# Sequence variants of a minibinder against a DUF3783 protein

The target is a DUF3783 domain-containing protein from Clostridia.

Target sequence: MSKLLLINITDADKIRRLVSPMNIPAETVHPSDFDKTLVSLASARQKETPVPIGTDASIFKDSLLIFCDVPEKKFDKILFKLRQSKISVDYKAILTPTNSKWTVKRLMLELGREHAAFISMHKG

Starting binder sequence: PSEEEREYEELMRRLEKYKDNPNYADIYQLMRDLYEAYRRGAPKEELERMLDEVFEEALYALTFAHNPRVRLFKEAVRVLHKMVKGR

Predicted structure:
Amino acid sequence: MSKLLLINITDADKIRRLVSPMNIPAETVHPSDFDKTLVSLASARQKETPVPIGTDASIFKDSLLIFCDVPEKKFDKILFKLRQSKISVDYKAILTPTNSKWTVKRLMLELGREHAAFISMHKG
Amino acid sequence: PSEEEREYEELMRRLEKYKDNPNYADIYQLMRDLYEAYRRGAPKEELERMLDEVFEEALYALTFAHNPRVRLFKEAVRVLHKMVKGR
Repeated sequence: MSKLLLINITDADKIRRLVSPMNIPAETVHPSDFDKTLVSLASARQKETPVPIGTDASIFKDSLLIFCDVPEKKFDKILFKLRQSKISVDYKAILTPTNSKWTVKRLMLELGREHAAFISMHKG
Repeated sequence: PSEEEREYEELMRRLEKYKDNPNYADIYQLMRDLYEAYRRGAPKEELERMLDEVFEEALYALTFAHNPRVRLFKEAVRVLHKMVKGR
């Protein structure tokens, strides 16, 4: 089942409207669920409840868009529309068998490390 | 051709199918332009400026984890970087 998971995305409603014609739901992952695995979040419908106020334990300010089981043509169309609409997302990832048992928290940490290494190679 | 040149050329053959994909066309063309300059013996300062352009586009187009096509692009950029810095 195709789905987008949205983490820390200010323009979430824009993304929902962008992918609605493609019959792809875009669901926000609440910070209390960052310890859940990607496969569990992809399999379950996310609640659209308000984020608890005063949660300063969130160390993730970066935005993340996760593509779950999206067909290649739709995937390319979504990427193009994000660029065309100037929707800013810090990281994008695809749900894979390799990362499916990772938590959102683990994925964010690995993405940050990978990005820093890529930048360091260039400057170094 | 050197081992690095053979590795890079094989990676670019696998990436050729994305040369007209609007999400990757710019990074693909920048990488081709840099490699062609490298092969014609362009001065190292020119190659480094072109490499900067490749990395600027890569940060835009390739900040996408666990995507097999992005992984291939990043590996090709890594090999290209190694060739330019080794000159």

Nothing here rests on a binding measurement; every structure and every outcome is a prediction.

1. The first trial mutates Arg78 to Gln in helix 4 of the binder, and computed binding is essentially unchanged. Both side chains rest against target Met121, which suggests that this contact does not need a positive charge. Binder Asp52 gains a hydrogen bond to target His122, with no net benefit. The starting design remains the parent sequence, meaning the best design so far, on which the next trial is built.

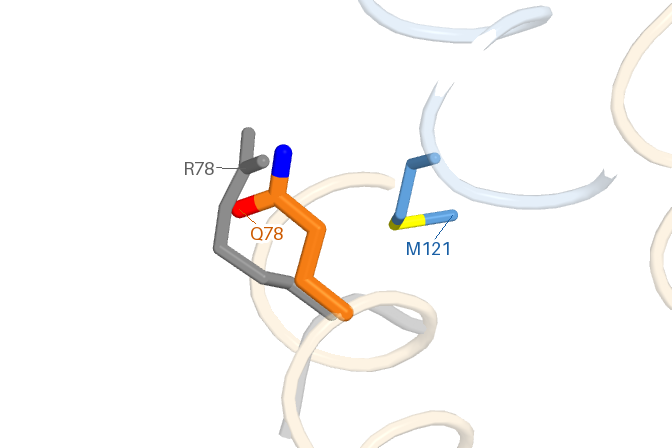
Arg78 to Gln beside target Met121, with the old side chain in gray, the new one in orange and the target residue in blue. Dashes in these pictures mark polar contacts in a single prediction; the text goes by what most predictions agree on, which may be fewer bonds.

2. Mutating Asp26 to Asn in binder helix 2 leaves predicted affinity about where it was. Either residue only grazes target Arg83, so removing the negative charge probably costs little. Binder Thr63 loses its contact with target Tyr91 without evident penalty. The mutation is not kept.

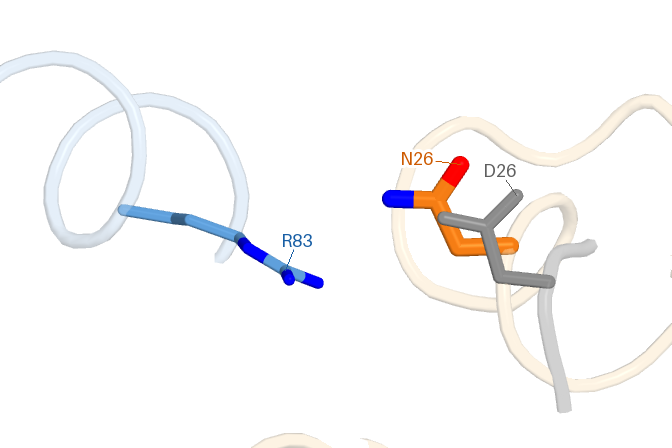
Asp26 to Asn, shown with target Arg83.

3. This trial pairs Thr63 to Asn, in the binder loop between helices 3 and 4, with His81 to Asn in helix 4, and computed binding goes up. Where Thr63 lay against target Tyr91, Asn63 hydrogen-bonds to the backbone of target Asp90 and uses its own backbone to bond with target Lys92. Asn81 keeps the histidine's hydrogen bond to the backbone of target Met121, though not its packing. Binder Lys85 also gains bonds to the target backbone at Met121 and His122. The added hydrogen bonding may explain the gain, but neither mutation can be credited alone. Both enter the parent sequence.

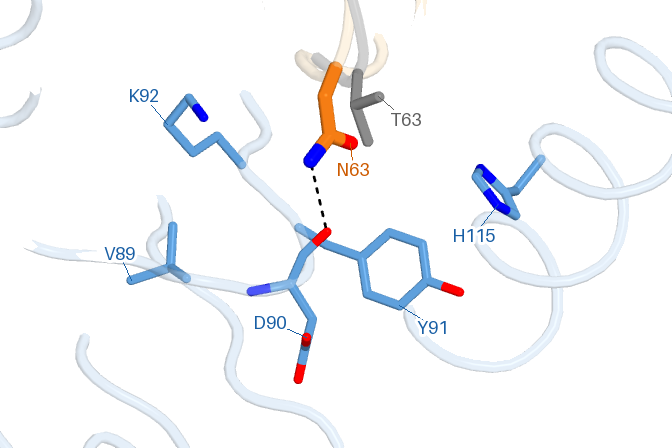
Thr63 to Asn, shown with target Val89, Asp90, Tyr91, Lys92 and His115.

4. With Tyr60 to Glu in binder helix 3, predicted affinity is higher. The tyrosine leaned on target Arg83, whereas the glutamate finds no lasting partner in this model. Elsewhere, binder Arg69 gains packing against target Glu72, and binder Ala65 loses touch with target Leu111. A negative charge near Arg83 could be favorable, but the contacts do not clearly explain the gain. Glu60 is carried forward.

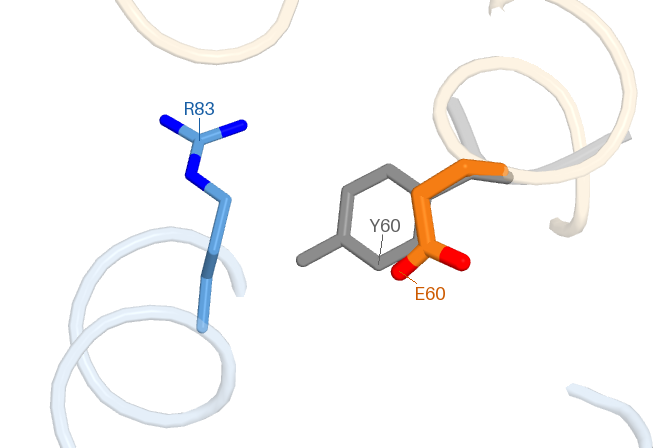
Tyr60 to Glu, shown with target Arg83.

5. Phe64 to Tyr in the binder loop is combined with Val77 to Met in helix 4, and computed binding goes down. Phe64 sits in a largely hydrophobic pocket formed by target Phe67, Phe75, Leu79, Lys92, Ala93 and Ile94. Tyrosine loses Phe67, Ala93 and Ile94, perhaps because its hydroxyl adds length and polarity where neither fits. Met77 touches target Phe118 as valine did, while binder Asn63 and Lys85 lose their bonds to target Asp90 and Met121, respectively. The effects of the mutations cannot be separated, and both are dropped.

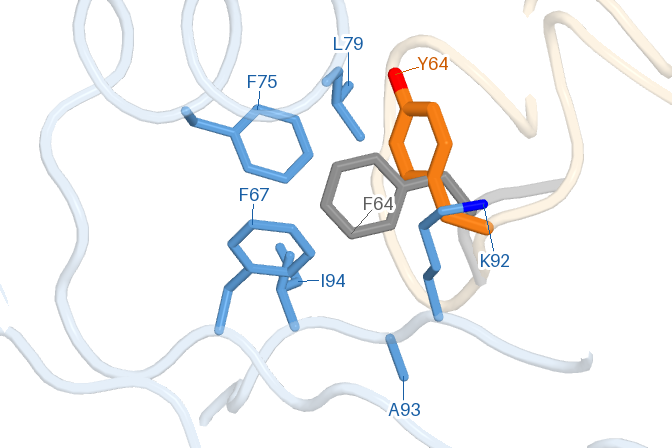
Phe64 to Tyr among target Phe67, Phe75, Leu79, Lys92, Ala93 and Ile94.

6. Changing Asp52 to His in binder helix 3 lowers predicted affinity. The aspartate lies against target His122 and hydrogen-bonds to it, but the histidine makes only glancing contact. A compact carboxylate seems better placed to pair with that imidazole than a second ring is. The parent sequence keeps Asp52.

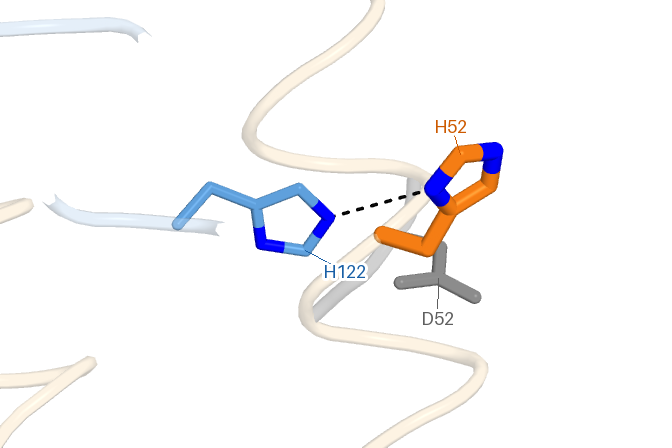
Asp52 to His, shown with target His122.

7. The mutation His66 to Ile, in the binder loop, sends computed binding sharply down. Histidine rests on target Trp102 while hydrogen-bonding to target Asn99 and Glu114. Isoleucine preserves the tryptophan contact but has no polar side-chain atoms to make those bonds. The backbone bond between binder Ala65 and target Ile94 also disappears, and new contacts with target Val89 and Leu111 do not compensate. His66 probably helps hold the loop in place, and it is retained.

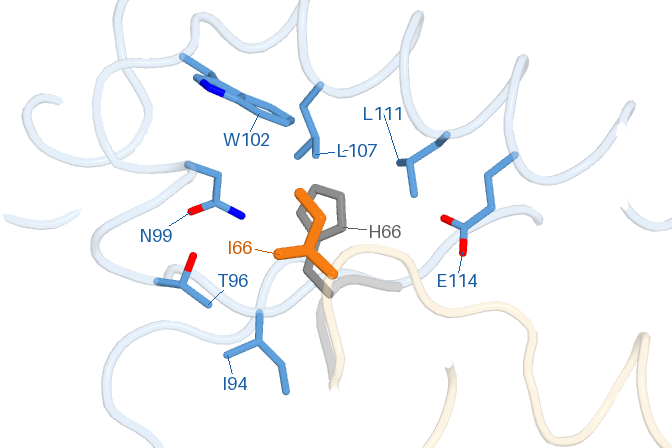
His66 to Ile amid target residues including Ile94, Asn99, Trp102 and Glu114.

8. Predicted affinity is lower after Arg69 to Asn in binder helix 4. Arginine forms salt bridges with target Glu72 and Asp76 and lies along target Phe75. The short, neutral asparagine scarcely reaches Glu72. Binder Asn67 picks up a contact with Phe75, but this apparently cannot replace the charge pairing. The parent sequence is unchanged.

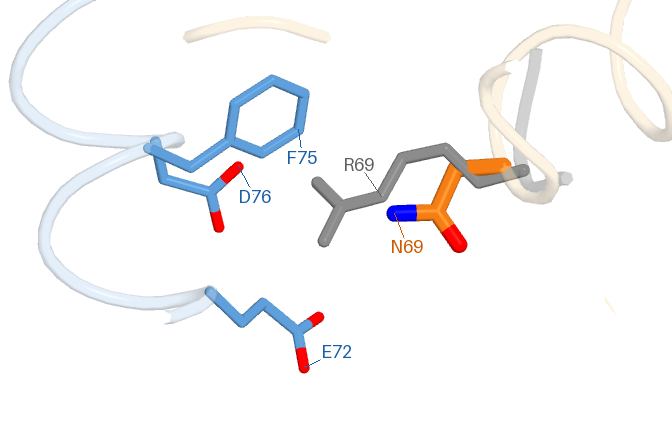
Arg69 to Asn, shown with target Glu72, Phe75 and Asp76.

9. In an earlier loop of the binder, Asn23 to Gln brings computed binding down. Asparagine hydrogen-bonds to the target backbone at Asp76 and Phe80 and touches target Leu79. Glutamine keeps only the Leu79 contact. Since both carry an amide, the extra methylene probably moves that group out of bonding position. Asn23 stays.

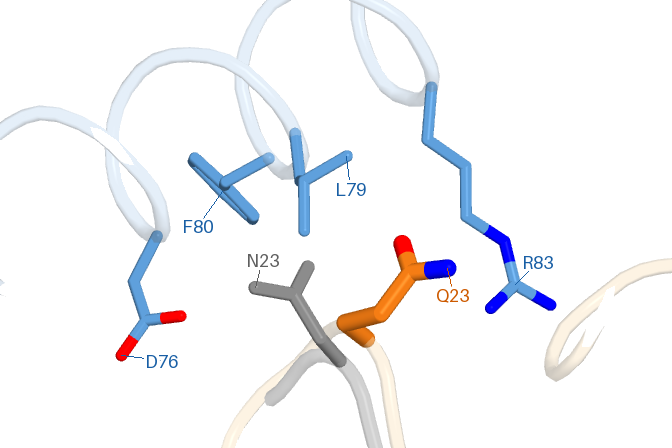
Asn23 to Gln, shown with target Asp76, Leu79, Phe80 and Arg83.

10. Phe55 to Asn and Leu59 to Val, both in binder helix 3, together give a much lower predicted affinity. Phe55 spans Phe118, Met121 and His122 on the target's last helix, whereas Asn55 reaches only His122, albeit with a hydrogen bond. Val59 keeps target Phe118 and adds Ile119. Binder Ala58 and Val77 also lose Phe118, and binder Asp52 loses its bond to His122. The hydrophobic cluster appears to loosen, though this trial cannot divide the cost between the mutations. Neither is kept.

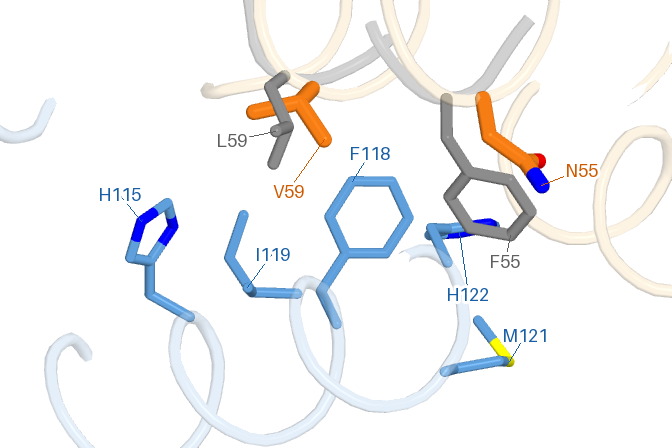
Phe55 to Asn and Leu59 to Val, with target His115, Phe118, Ile119, Met121 and His122.

11. When Phe55 to Leu in binder helix 3 accompanies Asn81 to Thr in helix 4, computed binding goes down steeply. Leucine is hydrophobic, yet it too touches only target His122. Thr81 loses the asparagine's bond to the backbone of target Met121, and binder Asp52, Asn63 and Lys85 also give up hydrogen bonds. Lost packing and lost polar contacts may both contribute. The parent sequence stands.

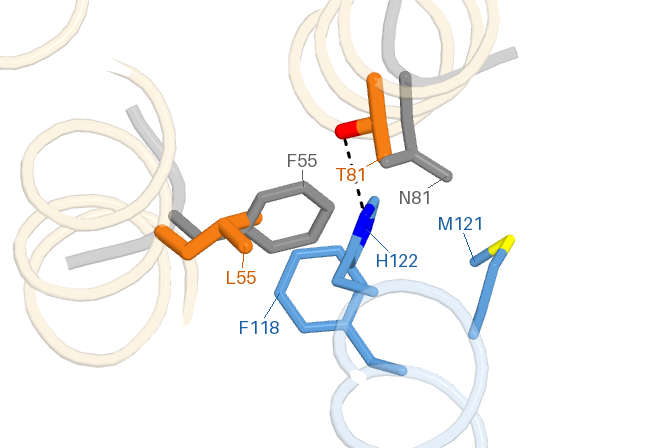
Phe55 to Leu and Asn81 to Thr, with target Phe118, Met121 and His122.

12. This trial joins Asn23 to Trp in the binder's earlier loop with Leu51 to Tyr in helix 3, and predicted affinity is far lower. Tryptophan contacts target Leu79, Arg83 and Lys92 but forfeits the asparagine's bonds to the target backbone. Tyr51 meets target His122 as leucine did, while nearby binder Phe55 shifts from target Met121 to Ile119. The lost bonds recall trial 9, although either mutation could be responsible for the larger drop. Both are discarded.

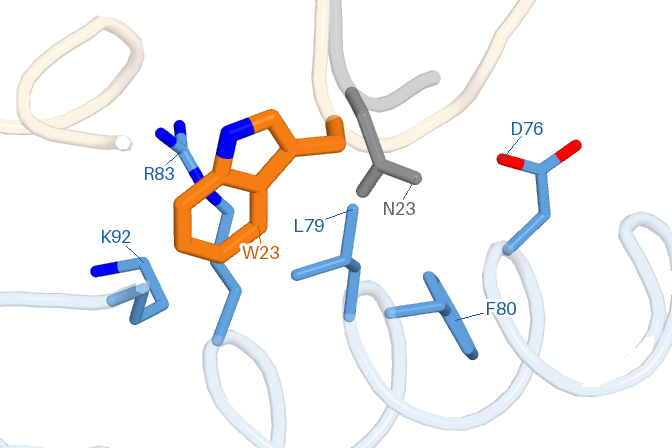
Asn23 to Trp, shown with target Asp76, Leu79, Phe80, Arg83 and Lys92.

13. Computed binding goes down with Arg69 to Glu in binder helix 4. The salt bridges to target Glu72 and Asp76 vanish, and the new carboxylate sits near Asp76, where it is likely to be repelled. Together with trial 8, this suggests that the acidic patch prefers a long, positively charged partner. Arg69 remains in the parent sequence.

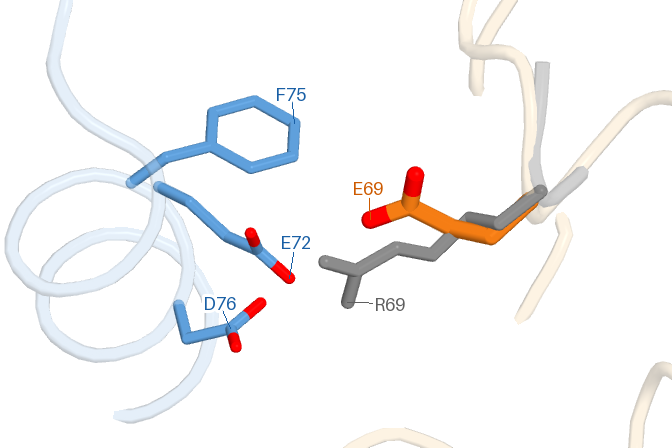
Arg69 to Glu, shown with target Glu72, Phe75 and Asp76.

14. Made alone in binder helix 3, Phe55 to Val gives a much lower predicted affinity. Valine holds on to target His122 but loses Phe118 and Met121, and binder Asn63, His66 and Lys85 shed hydrogen bonds. This trial isolates the importance of position 55. Asparagine, leucine and valine all lose the same packing, so the reach of the aromatic ring seems to matter beyond hydrophobicity alone. Phe55 is retained.

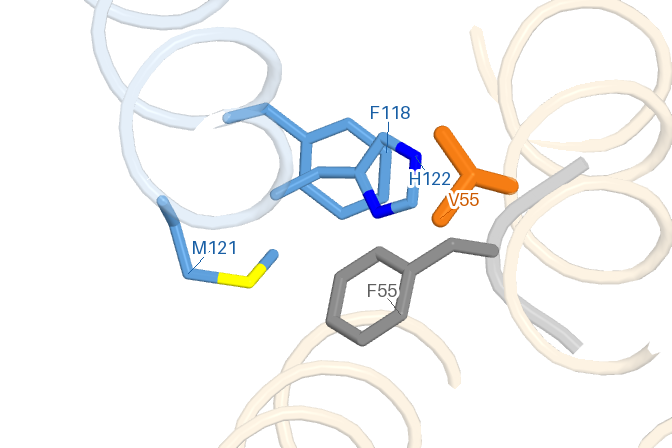
Phe55 to Val, shown with target Phe118, Met121 and His122.

15. Val77 to Trp and Arg78 to Val, neighbors in binder helix 4, leave computed binding about level. Tryptophan extends from target Phe118 to Met121 and His122, and Val78 still touches Met121. Binder Phe55, however, trades Met121 for target Ile119, so the larger side chain may simply redistribute the packing. The pair is not adopted.

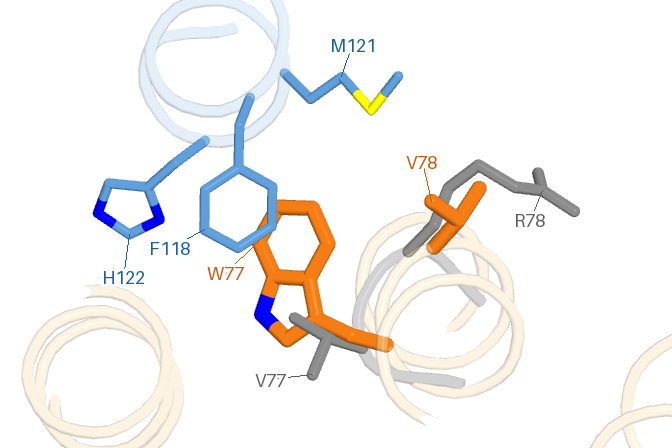
Val77 to Trp and Arg78 to Val, with target Phe118, Met121 and His122.

16. With Phe64 to Val in the binder loop after helix 3, predicted affinity is much higher. Valine touches the same target residues as phenylalanine: Phe67, Phe75, Leu79, Lys92, Ala93 and Ile94. Binder Leu59 gains target Ile119, while binder Asn63 loses its bonds to target Asp90 and Lys92. These contacts do not account for so large a gain. One possibility is that a compact, branched side chain fits the pocket with less strain. Val64 joins the parent sequence.

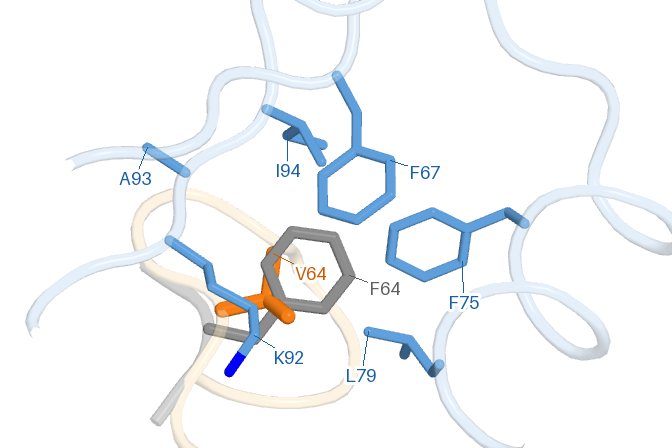
Phe64 to Val among target Phe67, Phe75, Leu79, Lys92, Ala93 and Ile94.

17. Asn23 to Thr and Val64 to Met, in separate binder loops, bring computed binding down. Threonine loses the bonds to the target backbone and only brushes target Leu79, Phe80 and Arg83. Methionine reaches the same pocket residues as valine. Binder Asn63 regains its bond to target Asp90, but binder Asn67 parts from target Ile94. Either the lost bonds at position 23 or the extra bulk at 64 could explain the decline, and neither mutation is kept.

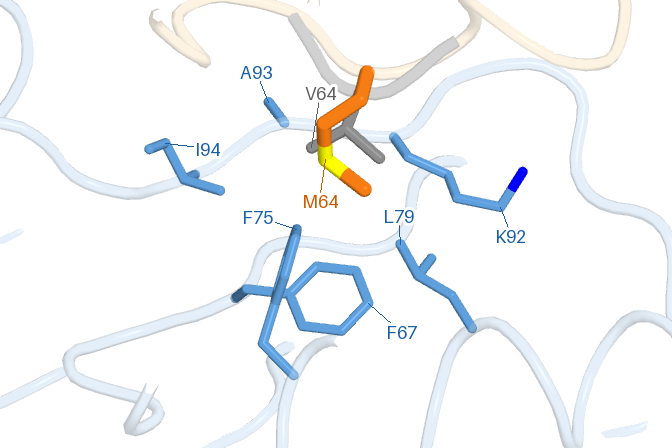
Val64 to Met among target Phe67, Phe75, Leu79, Lys92, Ala93 and Ile94.

The best design overall comes from trial 16 and carries Tyr60 to Glu, Thr63 to Asn, Phe64 to Val and His81 to Asn. Its predicted affinity is much higher than that of the starting design, and its interface is modelled with confidence.

Final binder sequence: PSEEEREYEELMRRLEKYKDNPNYADIYQLMRDLYEAYRRGAPKEELERMLDEVFEEALEALNVAHNPRVRLFKEAVRVLNKMVKGR

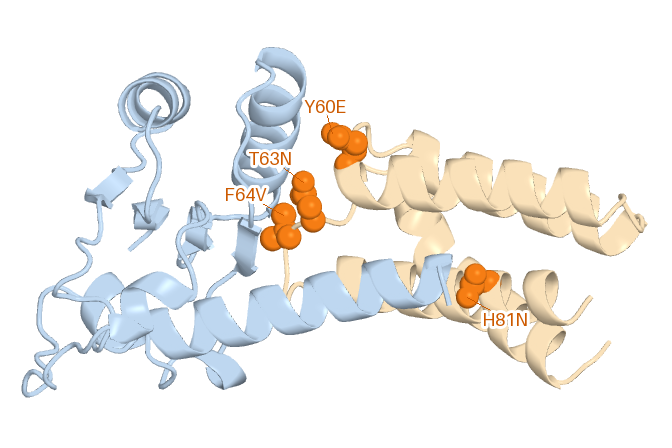
The final complex, with the target in pale blue, the binder in pale orange and side chains that differ from the start as orange spheres.

Against this target, the predictions favor a binder that serves two hydrophobic sites differently. The helical surface at target Phe118, Met121 and His122 calls for a broad aromatic side chain at binder position 55, supported by Ala58, Leu59 and Val77. The pocket around target Phe67, Phe75 and Ile94 does best with a compact nonpolar valine at binder position 64, next to the backbone pairing of binder Ala65 with the target strand.

Around these sites, the predictions favor closely matched polar groups on the binder: Asn23 for the target backbone at Asp76 and Phe80, Asp52 for target His122, His66 for target Asn99 and Glu114, and Arg69 for target Glu72 and Asp76. Glutamate is preferred to tyrosine at binder position 60, and asparagines at 63 and 81 are favored as a pair. Binder positions 26 and 78 tolerate the changes tried. The changes to avoid are a smaller side chain at 55, a nonpolar one at 66, loss or reversal of the charge at 69, and replacements at 23 or 52 that break their hydrogen bonds, even one as modest as asparagine to glutamine.